# Designing a minibinder against ferritin from the FCB group

Target sequence: MPMLSKPMQDALNCQINVEFASANQYLALSAFFERINMKGCAHWMRIQHEEELAHGMKILDYIHDRDGEVTIGTVEAPDTNWGTPQEGFQAALDGERQNSKQIGDLVELATSEKDHSTHAFLQWFVNEQIEEEATAQDIIDKLTFVGDDRTGQFMIDQELAQRVPPPETQAEQD

Starting binder: NVPADLFKGFLKAYDAAKGNPALQFKLAFQVFMRMLRELKRLLKAAKGDKKAQAEANKDFKAALKQLSPVHEQFLRELQ

This is the structural model for those sequences.
């Protein structure tokens, strides 16, 4: 199997930092929702934080599997406050859309270099981003439907409290 | 009015569950989620028809207001 090209290795390392920045944003969003006493939303964000960390690790492991070098760059601090629950989830959706564009750029690079292994590896992320965007949009829609109604917000918060981590982020599936 | 019809069925079940606060909350949560799904369906069916979408939203908000006193009673009983 050919080694990773320098451009591909650099792009994958950049994507690790993107995933870790996303993980930090979800952690900050979790802290925000705790502060405004929406513990179900905070729980939802905490699980997403764990998933983004796992996404970064998945790329890191892939680089090592290709005998590449991993480099960990600077991750900028996330925002610390959002106005409304809807604005918090909108920030999450905006981040997922930007990540989807960046994953698409990685797929284009792998294609142009005829890096079939990396192209195949990235398809998991392509499909994951479809689900990430749809899920965030669905939550935003629900929050929009209920607006400022306290009972509606409470019920949505209770729904989000039910989130269970997917199998790939459950370190122990006992 | 589809949200109102769902709410009528809920009120009957909710009253029958009197004395069981956990079940009453579960029923309220279930009707809320059904109302949300129905609103999403109506808005999708009314795509491009702003008047129909506004009516569906108005009906949902009215139904949601009727649920608020039930929710507040449940929280007080759990405290």
């Amino acid at each position: 199997m050919p080694m990773l090209s320098k451009p591909m290795q650099d792009a994958l390392n950049c994507q690790i930092n993107v995933e870790f920045a996303s993980a930090n944003q979800y952690l900050a969003l979790s802290a925000f929702f705790e502060r405004i006493n929406m513990k179900g939303c905070a729980h939802w964000m905490r699980i997403q934080h764990e998933e983004e960390l796992a996404h970064g690790m998945k790329i890191l492991d892939y680089i090592h599997d290709r005998d590449g070098e991993v480099t960990i760059g600077t991750v900028e601090a996330p925002d610390t406050n959002w106005g409304t629950p809807q604005e918090g989830f909108q920030a999450a959706l905006d981040g997922e859309r930007q990540n989807s564009k960046q994953i698409g750029d990685l797929v284009e690079l792998a294609t142009s270099e005829k890096d079939h292994s990396t192209h195949a590896f990235l398809q998991w992320f392509v499909n994951e981003q479809i689900e990430e965007e749809a899920t965030a949009q669905d939550i935003i829609d629900k929050l929009t439907f209920v607006g400022d109604d306290r009972t509606g917000q409470f019920m949505i918060d209770q729904e989000l409290a039910q989130r269970v981590p997917p199998p790939e982020t459950q370190a122990e599936q006992d | 009015n589809v949200p109102a019809d769902l709410f009528k069925g809920f009120l009957k079940a909710y009253d029958a569950a009197k004395g069981n606060p956990a079940l009453q909350f579960k029923l309220a949560f279930q009707v809320f989620m059904r109302m949300l799904r129905e609103l999403k369906r109506l808005l999708k069916a009314a795509k491009g028809d702003k008047k129909a979408q506004a009516e569906a939203n108005k009906d949902f908000k009215a139904a949601l207001k009727q649920l608020s006193p039930v929710h507040e009673q449940f929280l007080r009983e759990l405290q």

All structures and binding outcomes here are computed predictions, not measurements.

## The surface around target Met155

Round 1 gives the binder glutamine in place of Ala28 and aspartate in place of Glu77. Predicted binding rises sharply over the starting design, and this variant becomes the baseline. Position 28, on helix 2, only grazes target Met155 before and after, while position 77, on helix 3, has no lasting target contact either way. Binder His71 loses a hydrogen bond to target Thr151 and comes to rest against Met155. These modest changes do not explain the gain, and neither mutation can be credited alone.

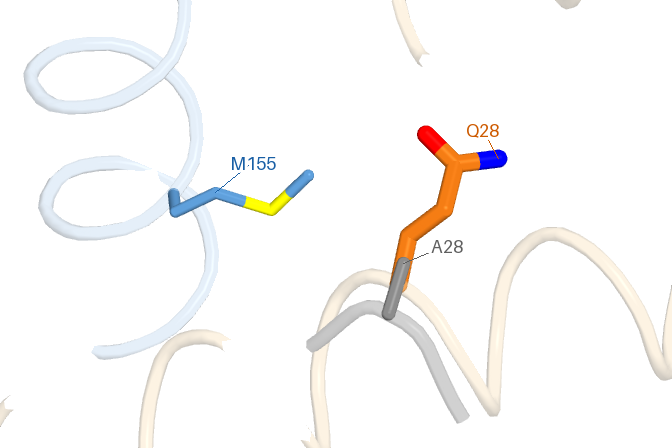
Glutamine in place of binder Ala28 beside target Met155, with the old side chain in gray, the new one in orange and target residues in blue. Only one of the repeated predictions is pictured each time, with dashes for its possible hydrogen bonds; the description keeps to bonds found in a majority of the models.

Round 2 puts histidine in place of Phe32 and lysine in place of Ser68. The complex is predicted to bind far less tightly than the baseline. Phe32, on helix 2, sits in a hydrophobic patch formed by target Val146, Gly152, Met155 and Ile156, and Ser68, on helix 3, hydrogen-bonds to target Asp149. The variant has no reliable modelled position on the target. A smaller, more polar ring probably suits that patch poorly, though the lysine may also contribute.

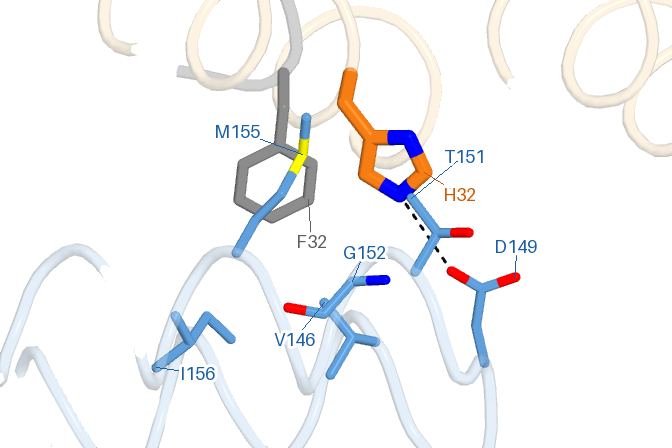
Histidine in place of binder Phe32, with target Val146, Asp149, Thr151, Gly152, Met155 and Ile156.

With tryptophan in place of Phe25 and arginine in place of Phe29, both on helix 2, the round 3 binder is expected to bind worse. Tryptophan keeps the contacts with target Phe154, Met155 and Gln158. Phe29 lies against target Met155, Gln158 and Glu159, whereas arginine only brushes Met155 and Gln162 and forms no salt bridge with Glu159. The lost ring packing is the likelier cause.

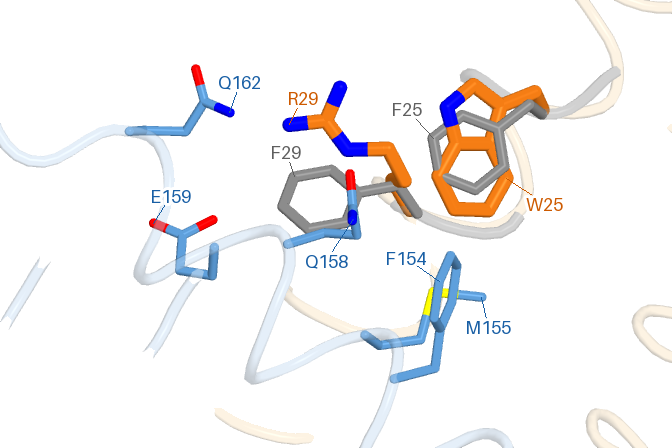
Tryptophan in place of binder Phe25 and arginine in place of Phe29, with target Phe154, Met155, Gln158, Glu159 and Gln162.

In round 4, methionine in place of both Phe32 and Leu43 is predicted to make a much poorer binder. Leu43, further along helix 2, touches target Phe145 in the baseline, but the variant cannot be placed with confidence. Methionine is hydrophobic, yet its flexible chain may be a poor substitute for the flat ring at position 32.

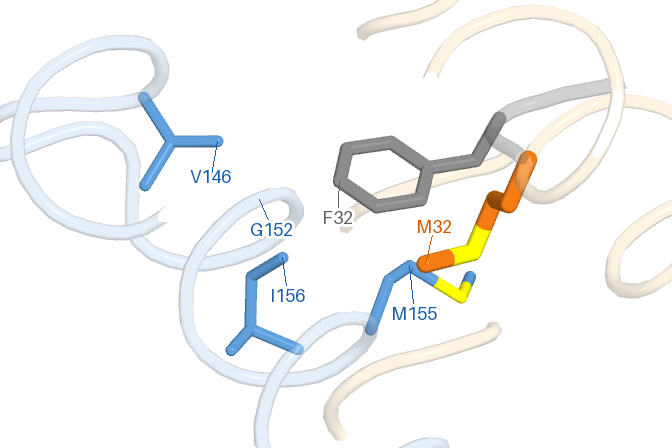
Methionine in place of binder Phe32, overlaid on the earlier design's pose, with target Val146, Gly152, Met155 and Ile156.

Round 5 tries isoleucine in place of Phe25 and leucine in place of Phe32. Computed binding falls steeply, and how the variant sits on the target is uncertain. Two rings that flank target Met155 give way to smaller aliphatic side chains, which probably cover less of this surface.

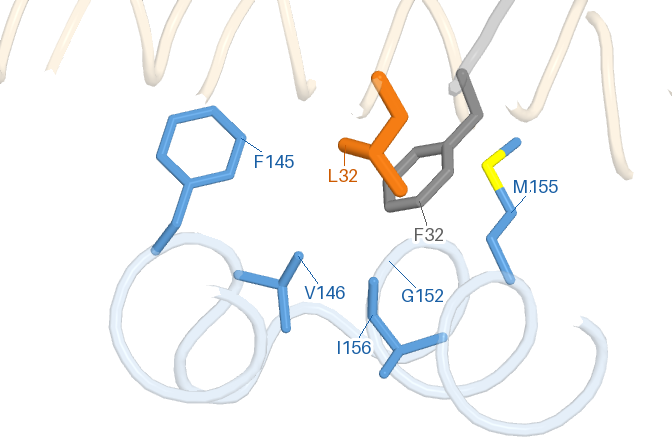
Leucine in place of binder Phe32, with target Phe145, Val146, Gly152, Met155 and Ile156.

## The patches beside target Val146

Round 6 introduces lysine in place of Phe25 and arginine in place of Leu64. The modelled complex binds far less tightly than the baseline. Leu64, on helix 3, nestles against target Val146, Asp149 and Gly152. Arginine could in principle pair with Asp149, but no dependable arrangement emerges. Putting charges at two nonpolar contact positions is a plausible cause, though their effects cannot be separated.

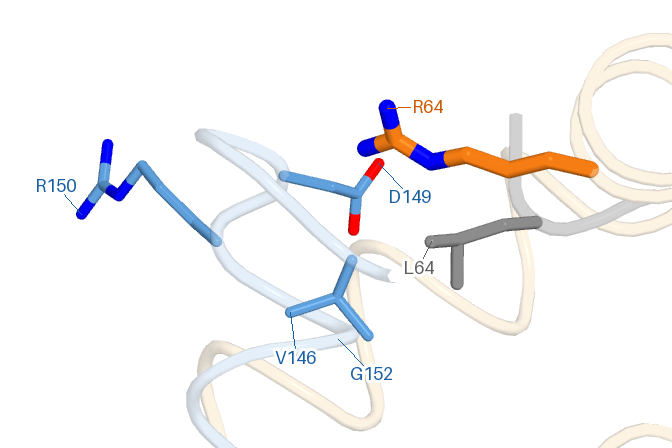
Arginine in place of binder Leu64, overlaid on the earlier design's pose, with target Val146, Asp149, Arg150 and Gly152.

With only isoleucine in place of Phe32, the round 7 binder is predicted to bind much worse. Here a single mutation is enough to leave the docking uncertain. Together with the histidine, methionine and leucine variants, this suggests that the patch between target Val146 and Met155 needs phenylalanine's size and shape as well as its hydrophobicity.

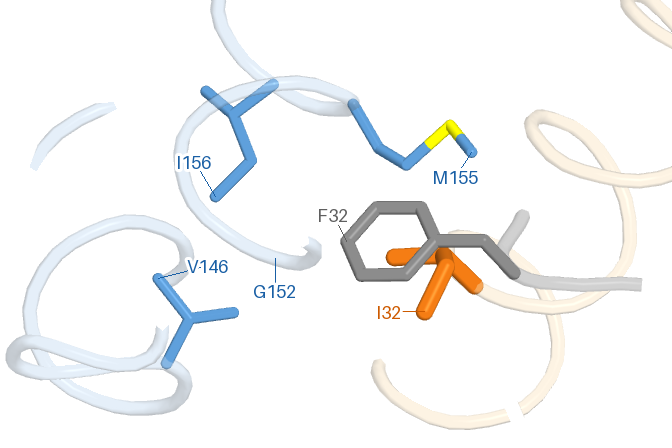
Isoleucine in place of binder Phe32, with target Val146, Gly152, Met155 and Ile156.

## Target Phe145 and its neighbors

In round 8, isoleucine in place of Leu36 is predicted to make a better binder, and it joins the baseline. Both isomers contact target Lys142 and Phe145 from helix 2. Branching closer to the backbone may give a snugger fit, but the unchanged contacts do not show why.

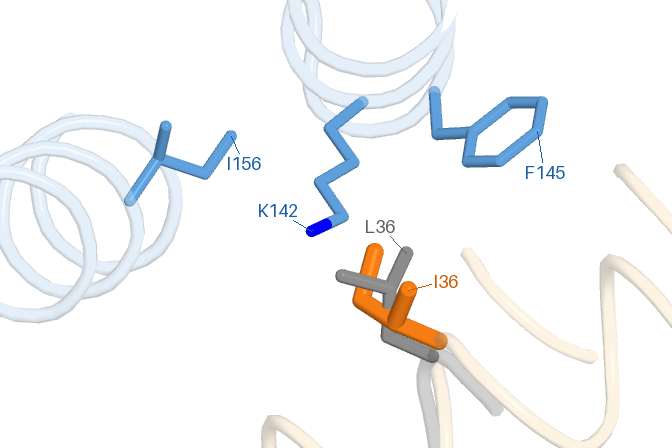
Isoleucine in place of binder Leu36, with target Lys142, Phe145 and Ile156.

Round 9 puts methionine in place of both Gln28 and Leu43. Predicted binding stays about level, so the baseline stands. Met28 still only skims target Met155, Met43 keeps the contact with target Phe145, and binder His71 regains its hydrogen bond to target Thr151. Methionine appears tolerable at position 43, which points to Phe32 as the source of the loss in round 4.

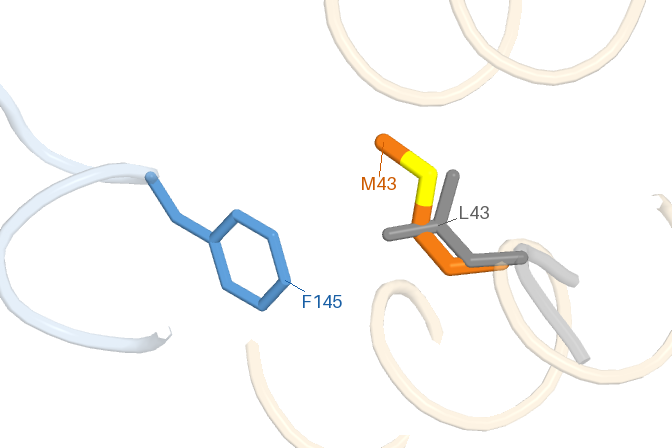
Methionine in place of binder Leu43, with target Phe145.

Round 10 tests asparagine in place of Leu64. The complex is expected to bind far less tightly than the baseline. Asparagine hydrogen-bonds to target Asp149 but gives up leucine's packing against Val146, Asp149 and Gly152. A polar bond that competes with water seems a poor trade for that nonpolar cover, consistent with the arginine variant.

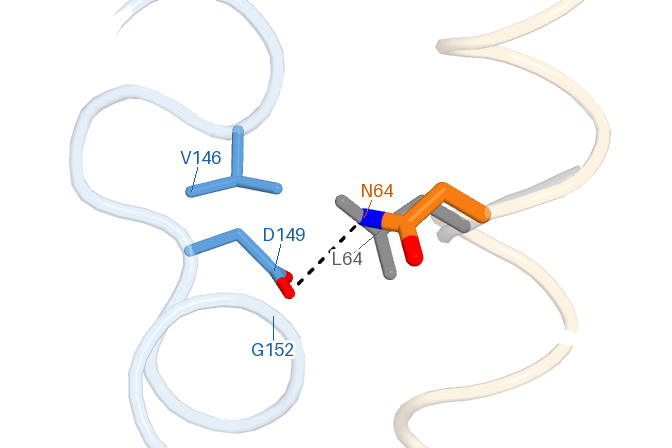
Asparagine in place of binder Leu64, with target Val146, Asp149 and Gly152.

With phenylalanine in place of Leu39, on helix 2, round 11 ends with weaker predicted binding. Either side chain meets target Phe145, but binder Leu64 now loses target Gly152 while binder Phe29 picks up target Gln162. The larger ring may nudge the binder out of its closest fit.

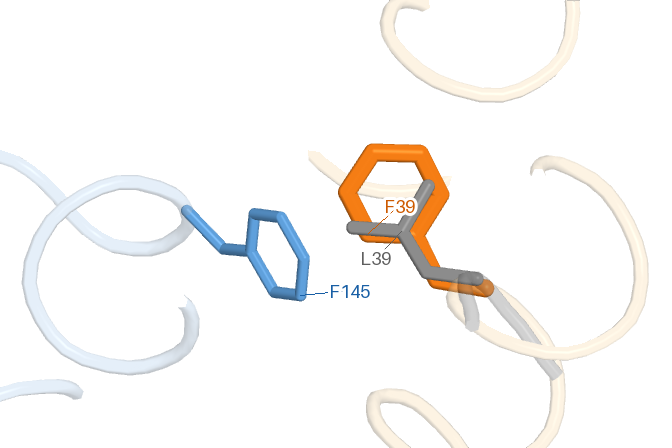
Phenylalanine in place of binder Leu39, with target Phe145.

## Across the site, from target Phe154 to Phe145

In round 12, leucine in place of Phe25 is predicted to leave binding about the same, and the baseline keeps phenylalanine. Leucine makes only glancing contact with target Phe154 and loses Met155 and Gln158. The ring's contacts therefore seem to add little, which suggests that position 32 matters more to the result of round 5.

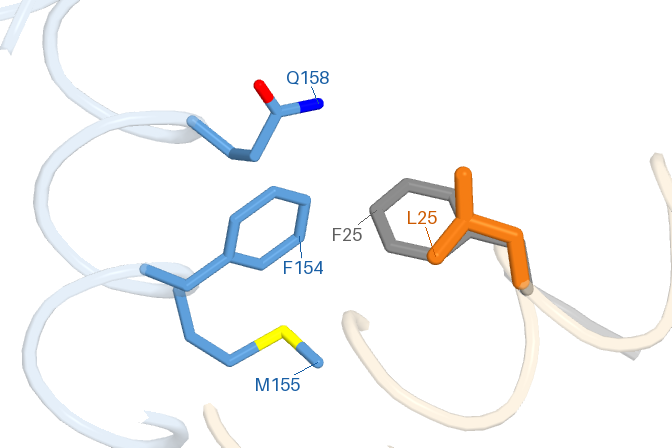
Leucine in place of binder Phe25, with target Phe154, Met155 and Gln158.

Round 13 changes helix 3, with valine in place of Phe60 and isoleucine in place of Lys61. Computed binding drops sharply. Phe60 spans target Phe145 and Val146, but valine reaches only Phe145. Ile61 leans on Phe145, where lysine only skirts it and Thr144. Binder Leu64 moves from Val146 to Phe145, and binder Lys40 and Leu43 lose Phe145. Shrinking the ring probably disturbs this cluster, though the isoleucine may share responsibility.

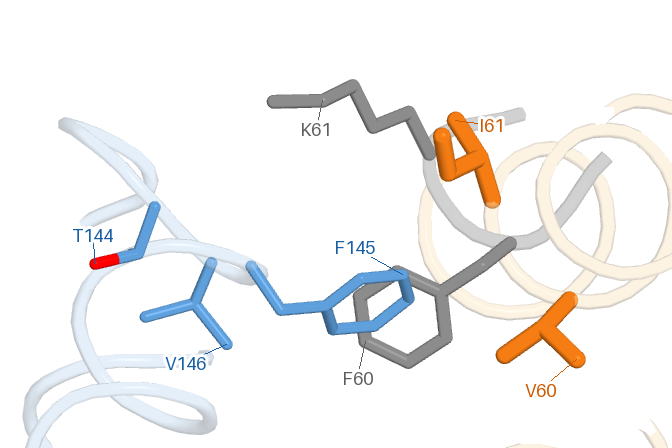
Valine in place of binder Phe60 and isoleucine in place of Lys61, with target Thr144, Phe145 and Val146.

Round 14 combines isoleucine in place of Phe29 with tryptophan in place of Lys61. The complex is predicted to bind far less tightly than the baseline. Ile29 keeps target Met155 and Gln158 but loses Glu159. Trp61 settles on target Val146 and Asp149, while binder Leu64 loses Val146, Phe60 loses target Phe145 and Phe25 loses Met155. Binder Gln28 moves closer to Met155 and Lys40 gains a salt bridge to target Asp141, but these apparently do not compensate. Both the missing ring and crowding by tryptophan could contribute.

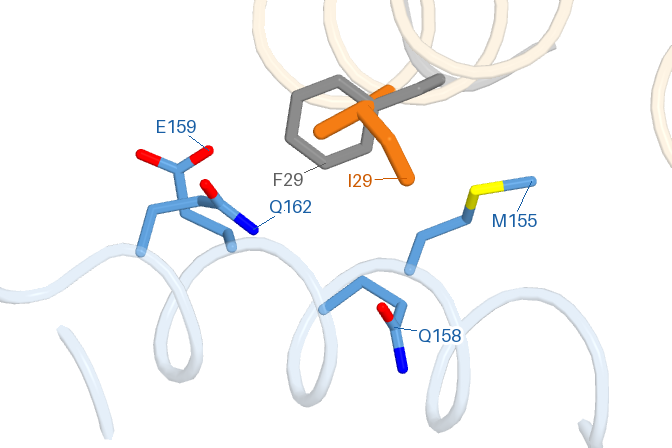
Isoleucine in place of binder Phe29, with target Met155, Gln158, Glu159 and Gln162.

With leucine in place of Phe32 and lysine in place of Leu39, the round 15 binder is expected to bind much worse. Leu32 retains only target Met155, while Lys39 still lies against target Phe145. The binder shifts: its Phe25 trades target Phe154 for Glu159, Phe29 trades Gln158 for Ile156, and Met33 trades Glu159 for Lys142. This fits the idea that Phe32 anchors helix 2, although the added charge may also matter.

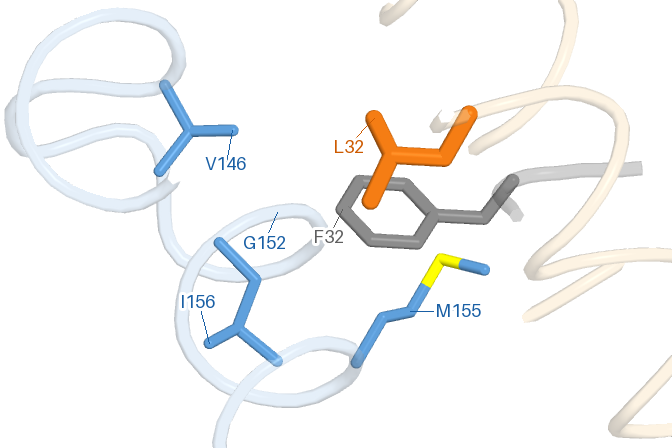
Leucine in place of binder Phe32, with target Val146, Gly152, Met155 and Ile156.

In round 16, tryptophan in place of both Gln28 and Leu39 is predicted to make a far poorer binder. The baseline residues lie near target Met155 and against Phe145 respectively, but the variant has no trustworthy placement. Excess bulk at position 39 would agree with round 11, though Trp28 could interfere too.

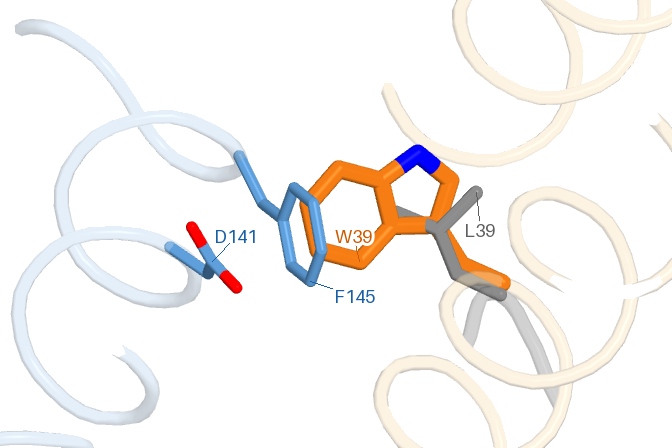
Tryptophan in place of binder Leu39, overlaid on the earlier design's pose, with target Asp141 and Phe145.

## The interface as a whole

The best design comes from round 8 and carries Gln28, Ile36 and Asp77. It is predicted to bind far better than the starting design, with a confidently modelled interface.

Final binder: NVPADLFKGFLKAYDAAKGNPALQFKLQFQVFMRMIRELKRLLKAAKGDKKAQAEANKDFKAALKQLSPVHEQFLRDLQ

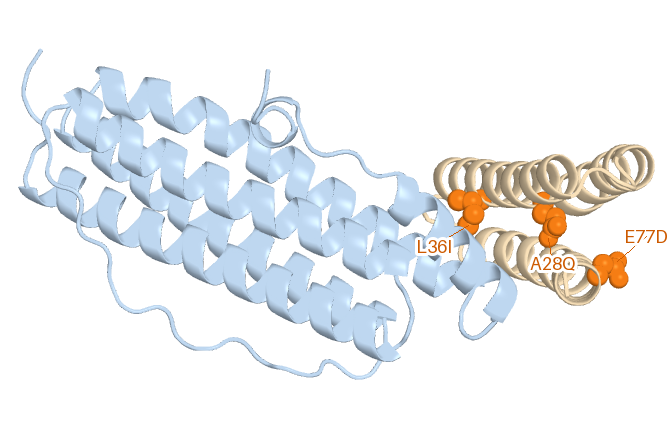
The final complex, with the target in pale blue, the binder in pale orange and side chains that differ from the start as orange spheres.

The predictions favor a closely fitted nonpolar face on binder helices 2 and 3. Phe32, over target Val146, Gly152, Met155 and Ile156, is the clearest requirement, with Leu64 beside it. The rings of Phe29 and Phe60 also seem worth keeping, although both change only in paired mutations. Against target Phe145, medium aliphatic side chains are favored: isoleucine at binder position 36, leucine at 39, and leucine or methionine at 43. Position 25 accepts phenylalanine or leucine.

The modelled polar links, from binder Lys40 to target Asp138 and binder Ser68 to target Asp149, are never tested alone. The predictions argue against shrinking Phe32, adding bulk at position 39, or trading nonpolar packing for a charge or hydrogen bond, even beside an acidic target residue.